User: The target is a Rab family GTPase from Neomegalonema: MKTHKICVLGDFGVGKTSLIRRYVFNAFAQDYHATLGVNLYKYEDEILFEEEPLRLRFMIWDVEGAAEPGPHAERYVIGASGALIVGDATRATALRTVSAYAEMFEEQAPGRPFALAFNKADLVAAPDARERLGLPDLEDRFGVEPLLTSALTGAGVREAFRKLGTQVLAYGL
The starting design is a 63-residue minibinder: NMTPEEKEELQEERQEIAEDMLIIIAKLLSRGIKKGDKIAEELFDILIKEYYKFMAEMEEEEQ

The predicted pose of the binder on its target:
Amino acid sequence: MKTHKICVLGDFGVGKTSLIRRYVFNAFAQDYHATLGVNLYKYEDEILFEEEPLRLRFMIWDVEGAAEPGPHAERYVIGASGALIVGDATRATALRTVSAYAEMFEEQAPGRPFALAFNKADLVAAPDARERLGLPDLEDRFGVEPLLTSALTGAGVREAFRKLGTQVLAYGL
Amino acid sequence: NMTPEEKEELQEERQEIAEDMLIIIAKLLSRGIKKGDKIAEELFDILIKEYYKFMAEMEEEEQ
């Protein structure tokens, strides 16, 4: 079974590490200082692909957050099969920052799939939240439906990683 | 003589070992890096570069 590298990208404090730990649900990962700039997790999941259950192994690269993508993030996306780009649903800058990371990933890994997740959705829950966050504009721009996630409640977390996994498997076809 | 399938399985095993070693070494370095350990940071940079070199060479062998 092949392991697929995915990068988790986004600004400081958006909850990337919490989102990953909610997904992998183990004591496997330990925090280390930001001076390494990346944390690594290995996780095996089972997803439905074309209505068949398939096992999928991820190598998750939790890249240290920054307000803008730059050489640090570019260093760690080399050879990635896909990316999960995480924004903070409570921040006015979330749309711009997520767009910038998506553009960087498209440039560095042309044609590779990515997913967009707006975390902390539990703090902005309202019937019009998707419109207020500008999610339809991102969908029009990048061709991917952004997801609302909460590492606190678990909402949307598995869906985000599994949606990315499905896209990564489809790309290998 | 290895079949194409056996060659692919061997490459996947080599990749998996390299990934596991990267995780283990990163954990060990993290335990030493807690505050400004420049030597451990430099070792991690070297580790990442060698890992990328190894992965690129494996991809070329598959073609």
Where does it sit?

Expert: Its two helices cover hydrophobic strand residues of the target, V38, L40, M59 and W61, bordered by the positively charged K42, R57 and R75. The structures and the effects of edits on the interface are all computed predictions, not measurements. Each mutant is compared with the parent, the best design so far.

User: The first mutant has E to W at position 12 and I to E at position 23, in binder helix 1. E12 touches target K2, and I23 rests on target L40, K42 and M59. True or false: it binds less tightly than the parent.

Expert: True, in the prediction. No reliable pose emerges, possibly because a charge at 23 suits the hydrophobic patch poorly, though tryptophan may contribute.

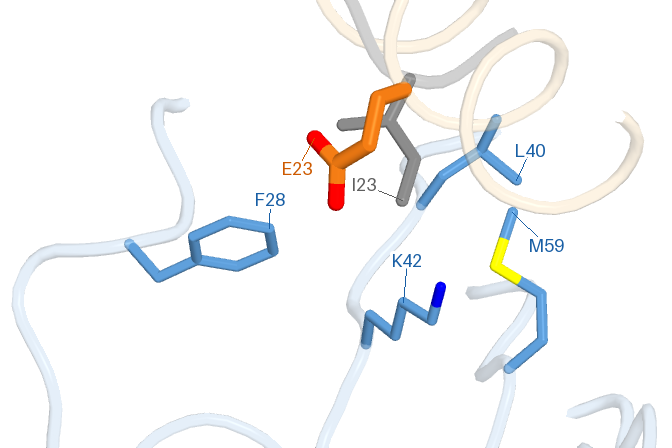
I to E at position 23, overlaid on the parent's pose near target L40, K42 and M59, with the old side chain gray, the new orange and the target blue. Only one of the repeated predictions is pictured each time, with dashes for its possible hydrogen bonds; the description keeps to bonds found in a majority of the models.

User: Next come I to V at position 33 and D to L at position 45. I33 in helix 1 touches target L36, and D45 in helix 2 forms a salt bridge with target R75. In which direction does binding move?

Expert: Downward in the prediction, with the placement uncertain. Valine has less reach and leucine cannot pair with arginine, so either could matter.

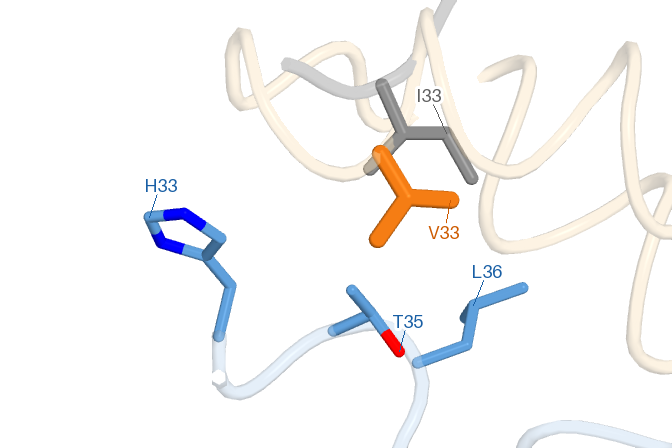
I to V at position 33, near target H33, T35 and L36.

User: Helix 2 takes E to M at position 41 and F to H at position 44. E41 grazes target T35, while F44 lies against target L36 and V38. Weaker or stronger?

Expert: Weaker, as modelled, and without a dependable pose. The more polar histidine may be a poor substitute for phenylalanine's hydrophobic ring.

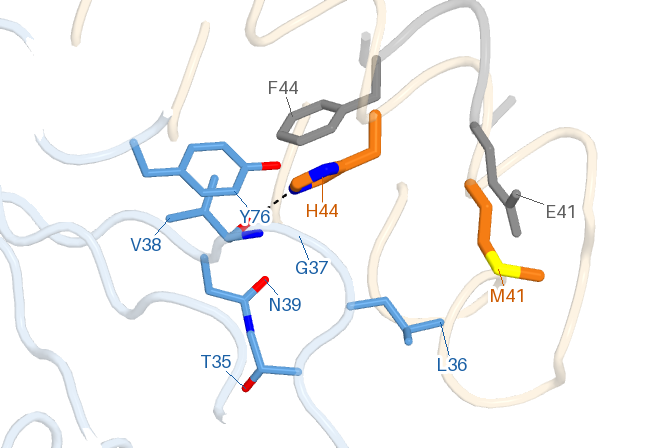
F to H at position 44 and E to M at position 41, near target T35, L36 and V38.

User: Consider D to G at position 20 with E to L at position 41. D20 in helix 1 pairs with target K42, and E41 skims target T35. Does the binder stick better?

Expert: No, predicted binding is worse and the pose is unresolved. Glycine removes a charge partner for the lysine and may also loosen the helix.

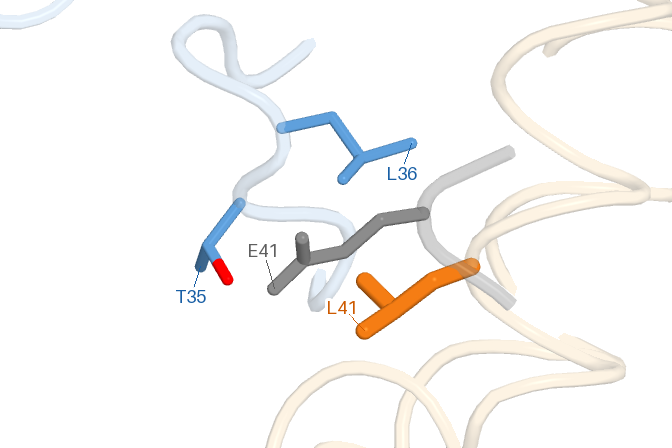
E to L at position 41, near target T35 and L36.

User: Suppose helix 2 has I to E at position 48 and Y to I at position 52. I48 contacts target W61 and Y76. Y52 contacts target W61 and I78 and hydrogen-bonds to the backbone of R75. Would binding be worse or better?

Expert: Worse, by the computation, with no trustworthy placement. Adding a charge and removing a ring plausibly spoils the packing around target W61.

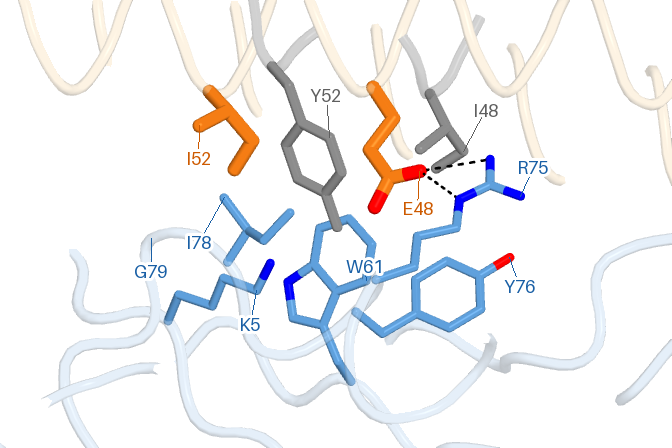
I to E at position 48 and Y to I at position 52, near target W61, Y76 and I78.

User: Now E to K at position 12 joins L to F at position 22, in helix 1. E12 touches target K2, and L22 meets target L40 and W61. True or false: binding weakens.

Expert: True in the model, which finds no convincing pose. The lysine may repel target K2, or the phenylalanine may be too bulky.

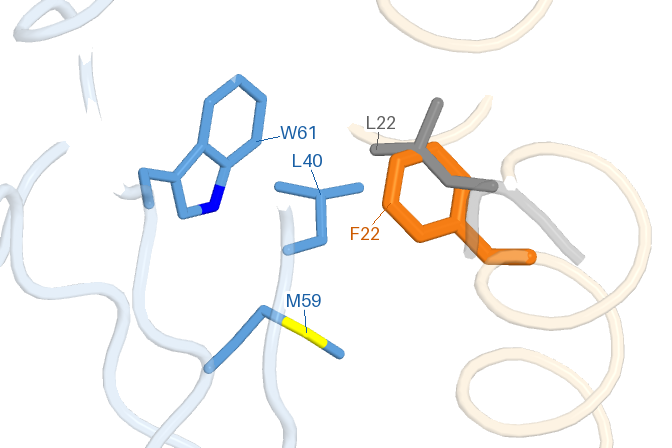
L to F at position 22, near target L40, M59 and W61.

User: Helix 1 gets Q to Y at position 15 and L to H at position 22. Q15 brushes target K2 and T3, and L22 meets target L40 and W61. Which way does binding go?

Expert: It is predicted to fall. The pose is uncertain, but histidine may suit those hydrophobic neighbours less well than leucine.

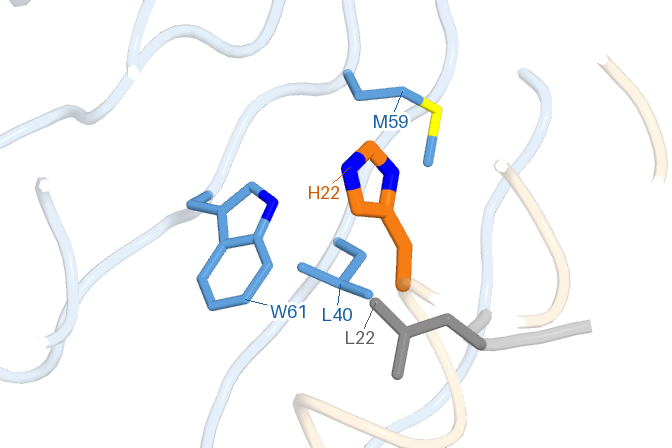
L to H at position 22, near target L40, M59 and W61.

User: Take E to I at position 16 and E to L at position 19, in helix 1. E16 forms salt bridges with target K42 and R57. E19 hydrogen-bonds to target T3 and touches M59. Weaker or stronger?

Expert: Weaker in the prediction, with no clear placement. Hydrocarbon side chains cannot replace these polar bonds, which probably matter along this positive edge.

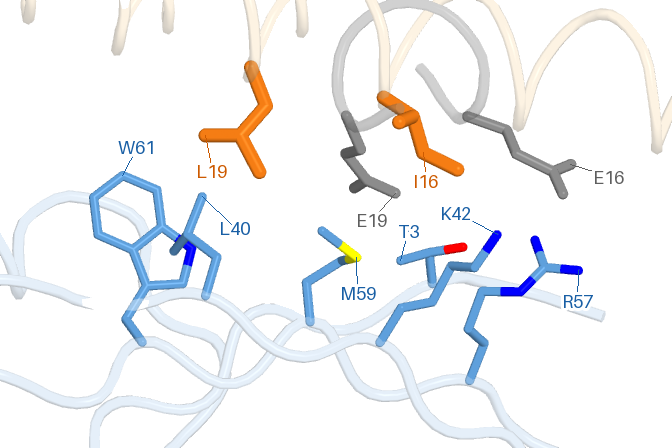
E to L at position 19 and E to I at position 16, near target T3, K42 and R57.

User: What about L to F at position 22 with S to V at position 30, in helix 1? L22 contacts target L40 and W61, and S30 touches target Y32. Does binding improve?

Expert: No, it is expected to worsen, and no firm pose appears. Both replacements are larger, so either might crowd the interface.

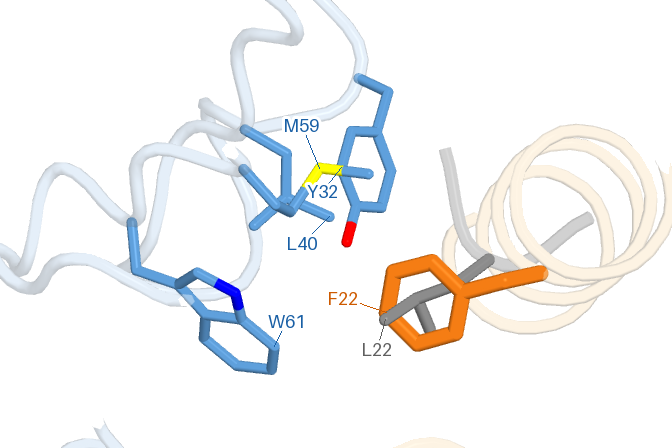
L to F at position 22, near target L40, M59 and W61.

User: Imagine E to M at position 19 with I to Y at position 23. E19 contacts target T3 and M59, and I23 rests on target L40, K42 and M59. Worse or better?

Expert: Worse, as computed, with the placement in doubt. A lost hydrogen bond or crowding by tyrosine could be responsible.

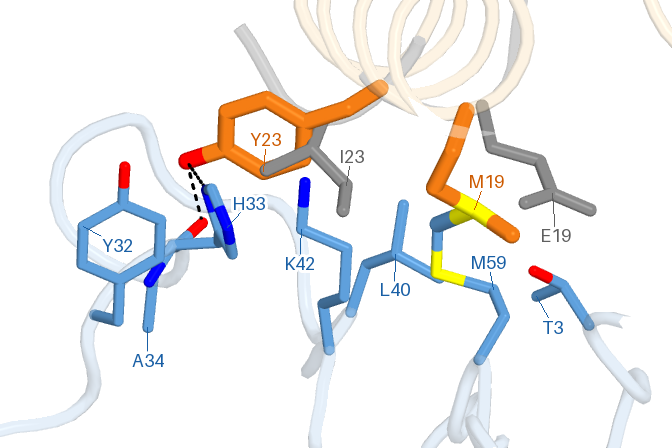
I to Y at position 23 and E to M at position 19, near target T3, L40, K42 and M59.

User: This mutant has K to L at position 34 and Y to M at position 52. K34 in helix 1 has no consistent partner, while Y52 contacts target W61, R75 and I78. True or false: it binds less tightly.

Expert: True, as modelled. The pose is unreliable, but losing tyrosine's ring and hydroxyl is a plausible cause.

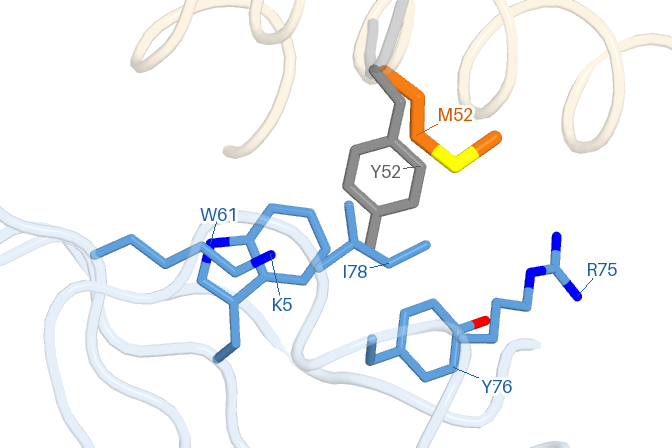
Y to M at position 52, overlaid on the parent's pose near target W61, R75 and I78.

User: Here L to F at position 22 accompanies K to I at position 34. L22 meets target L40 and W61, and K34 lacks a lasting contact. Where does binding head?

Expert: Downward, with no settled pose predicted. Every mutant with F22 fares worse, suggesting the ring fits poorly, although it never appears alone.

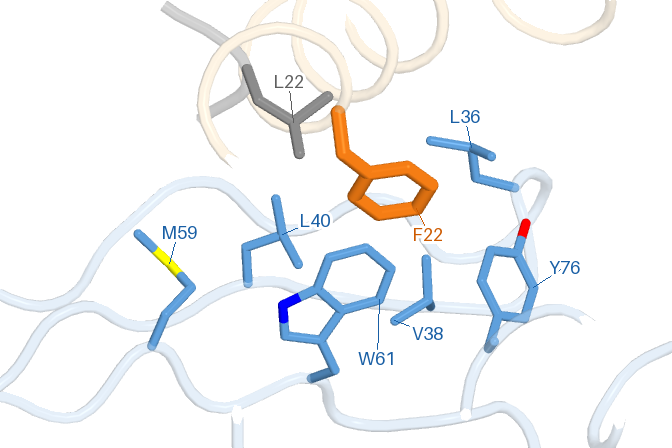
L to F at position 22, near target V38, L40 and W61.

User: Helix 1 takes E to D at position 16 and A to V at position 26. E16 pairs with target K42 and R57, while A26 grazes target L36 and L40. Weaker or stronger?

Expert: Far stronger in the prediction, and this becomes the parent. D16 keeps both salt bridges, and V26 nestles against target V38, L40 and W61. The binder shifts: Q15 gains hydrogen bonds to target M1 and T3, while E12, L22 and I23 leave target K2, W61 and K42, respectively. Valine plausibly fills a hydrophobic gap, but the edits' effects cannot be separated.

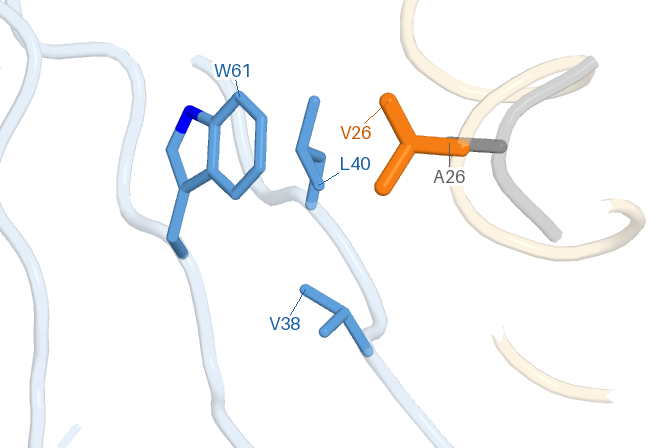
A to V at position 26, with the old binder overlaid on the new pose near target V38, L40 and W61.

User: Next are L to K at position 22 and I to F at position 23. L22 now touches target L40, and I23 meets target L40 and M59. Does the binder stick better?

Expert: No, predicted binding is far worse, with no credible pose. A charge beside a bulky ring probably disrupts the hydrophobic packing.

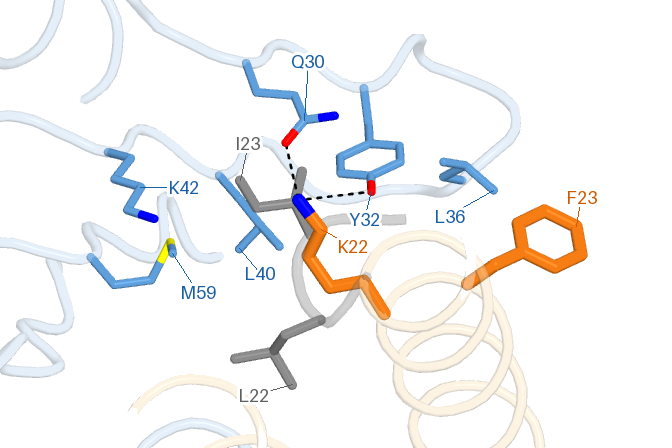
L to K at position 22 and I to F at position 23, near target L40, K42 and M59.

User: Suppose V to M at position 26 comes with K to H at position 34. V26 contacts target V38, L40 and W61, and K34 now forms a salt bridge with target E64. Worse or better?

Expert: Worse, by the computation. M26 keeps the same neighbours, H34 hydrogen-bonds to target E64, and binder R31 loses touch with target L36. Giving up the charge pair may explain it, as might methionine's size.

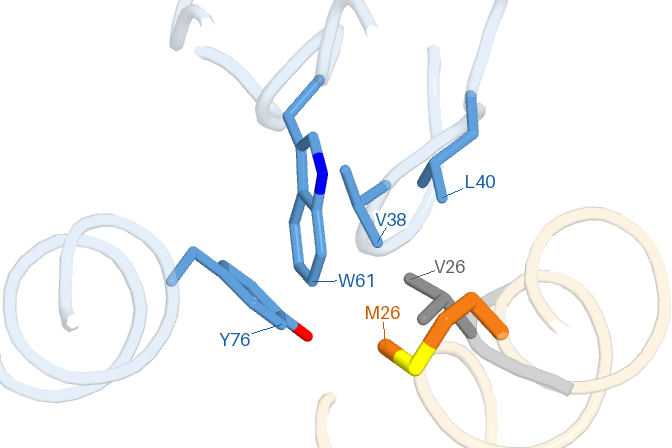
V to M at position 26, near target V38, L40 and W61.

User: Helix 2 gets I to M at position 48 and E to R at position 62. I48 rests on target W61, and E62 has no regular partner. True or false: binding weakens.

Expert: False; it is predicted to tighten, and both edits carry forward. M48 stays on target W61, and R62 only brushes target M1. E12 gains bonds to target M1 and R57, and Y52 to target K5, while R31 leaves target L36. Flexible methionine may let the helices settle, though neither edit is isolated.

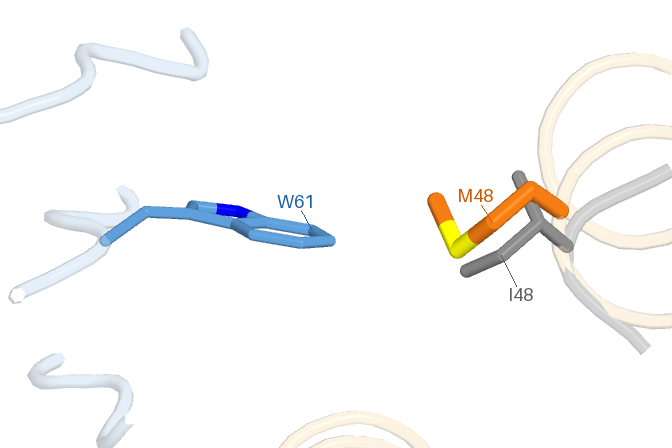
I to M at position 48, beside target W61.

User: Now take S to V at position 30 and R to D at position 62. S30 lies against target G37, V38 and Y76 and hydrogen-bonds to the V38 backbone. R62 skims target M1. Which way does binding move?

Expert: Downward, as modelled. V30 keeps those neighbours without the hydrogen bond, and D62 makes no lasting contact. E19 gains a salt bridge with target R57, but E12 loses its bonds and V26 leaves target V38. The missing serine hydroxyl may matter.

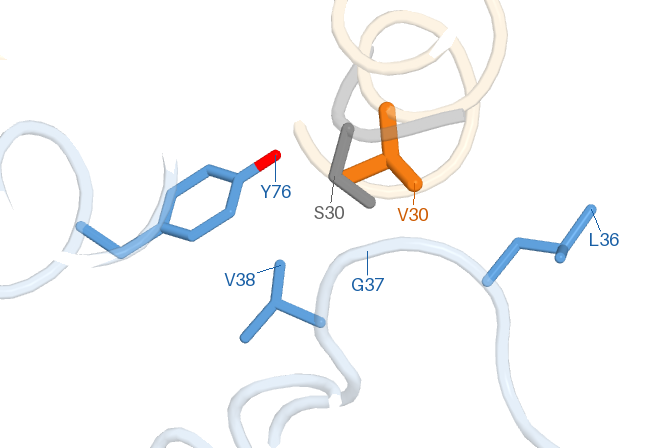
S to V at position 30, near target G37, V38 and Y76.

User: Consider E to R at position 19 and E to D at position 59. E19 bonds with target T3 and K42 and touches M59, while E59 in helix 2 has no stable contact. Weaker or stronger?

Expert: Far weaker in the prediction, with the pose unresolved. Reversing the charge beside target K42 and R57 probably turns attraction into repulsion.

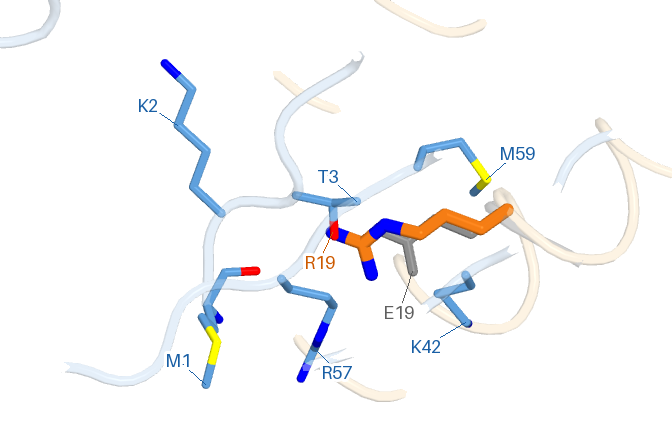
E to R at position 19, overlaid on the parent's pose near target T3, K42 and R57.

User: What about Q to V at position 15 and Y to M at position 52? Q15 hydrogen-bonds to target M1 and T3. Y52 hydrogen-bonds to target K5 and I78 and rests on G79. Does binding improve?

Expert: No, it is expected to worsen. V15 loses contact, M52 merely grazes target G79, and E12 loses its bonds too. Neither new side chain supplies the old hydrogen bonds, which likely explains the decline.

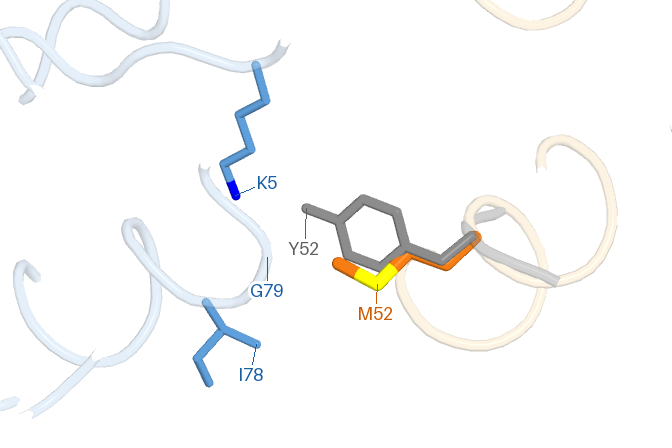
Y to M at position 52, near target K5, I78 and G79.

User: Which design is best overall?

Expert: It carries E to D at position 16, A to V at position 26, I to M at position 48 and E to R at position 62, and is predicted to bind far better than the start, with a confidently modelled interface: NMTPEEKEELQEERQDIAEDMLIIIVKLLSRGIKKGDKIAEELFDILMKEYYKFMAEMEEERQ

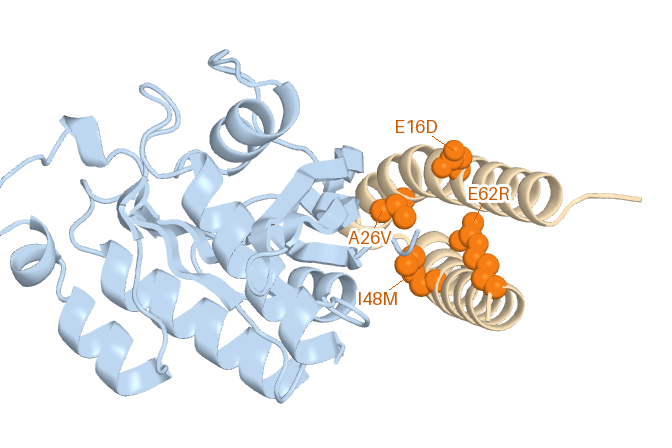
The whole final complex, with the target pale blue, the binder pale orange and the changed side chains as orange spheres.

User: What does this target want from a binder?

Expert: The predictions favor a hydrophobic centre, with binder L22, I23, V26, F44 and M48 covering target V38, L40, M59 and W61, and binder I33 against target H72 and Y76. Around it they favor acids at binder positions 12, 16, 19 and 20 facing target K42 and R57, acids at 41 and 45 facing target R75, and lysine at 34 facing target E64. Binder Q15, S30 and Y52 supply hydrogen bonds.

Because the edits come in pairs, single-position lessons are inferences. Still, the predictions argue against charges or aromatic rings at 22 and 23, polar replacements at 44 and 48, a positive charge at 19, and trading the rim's polar bonds for hydrophobic side chains.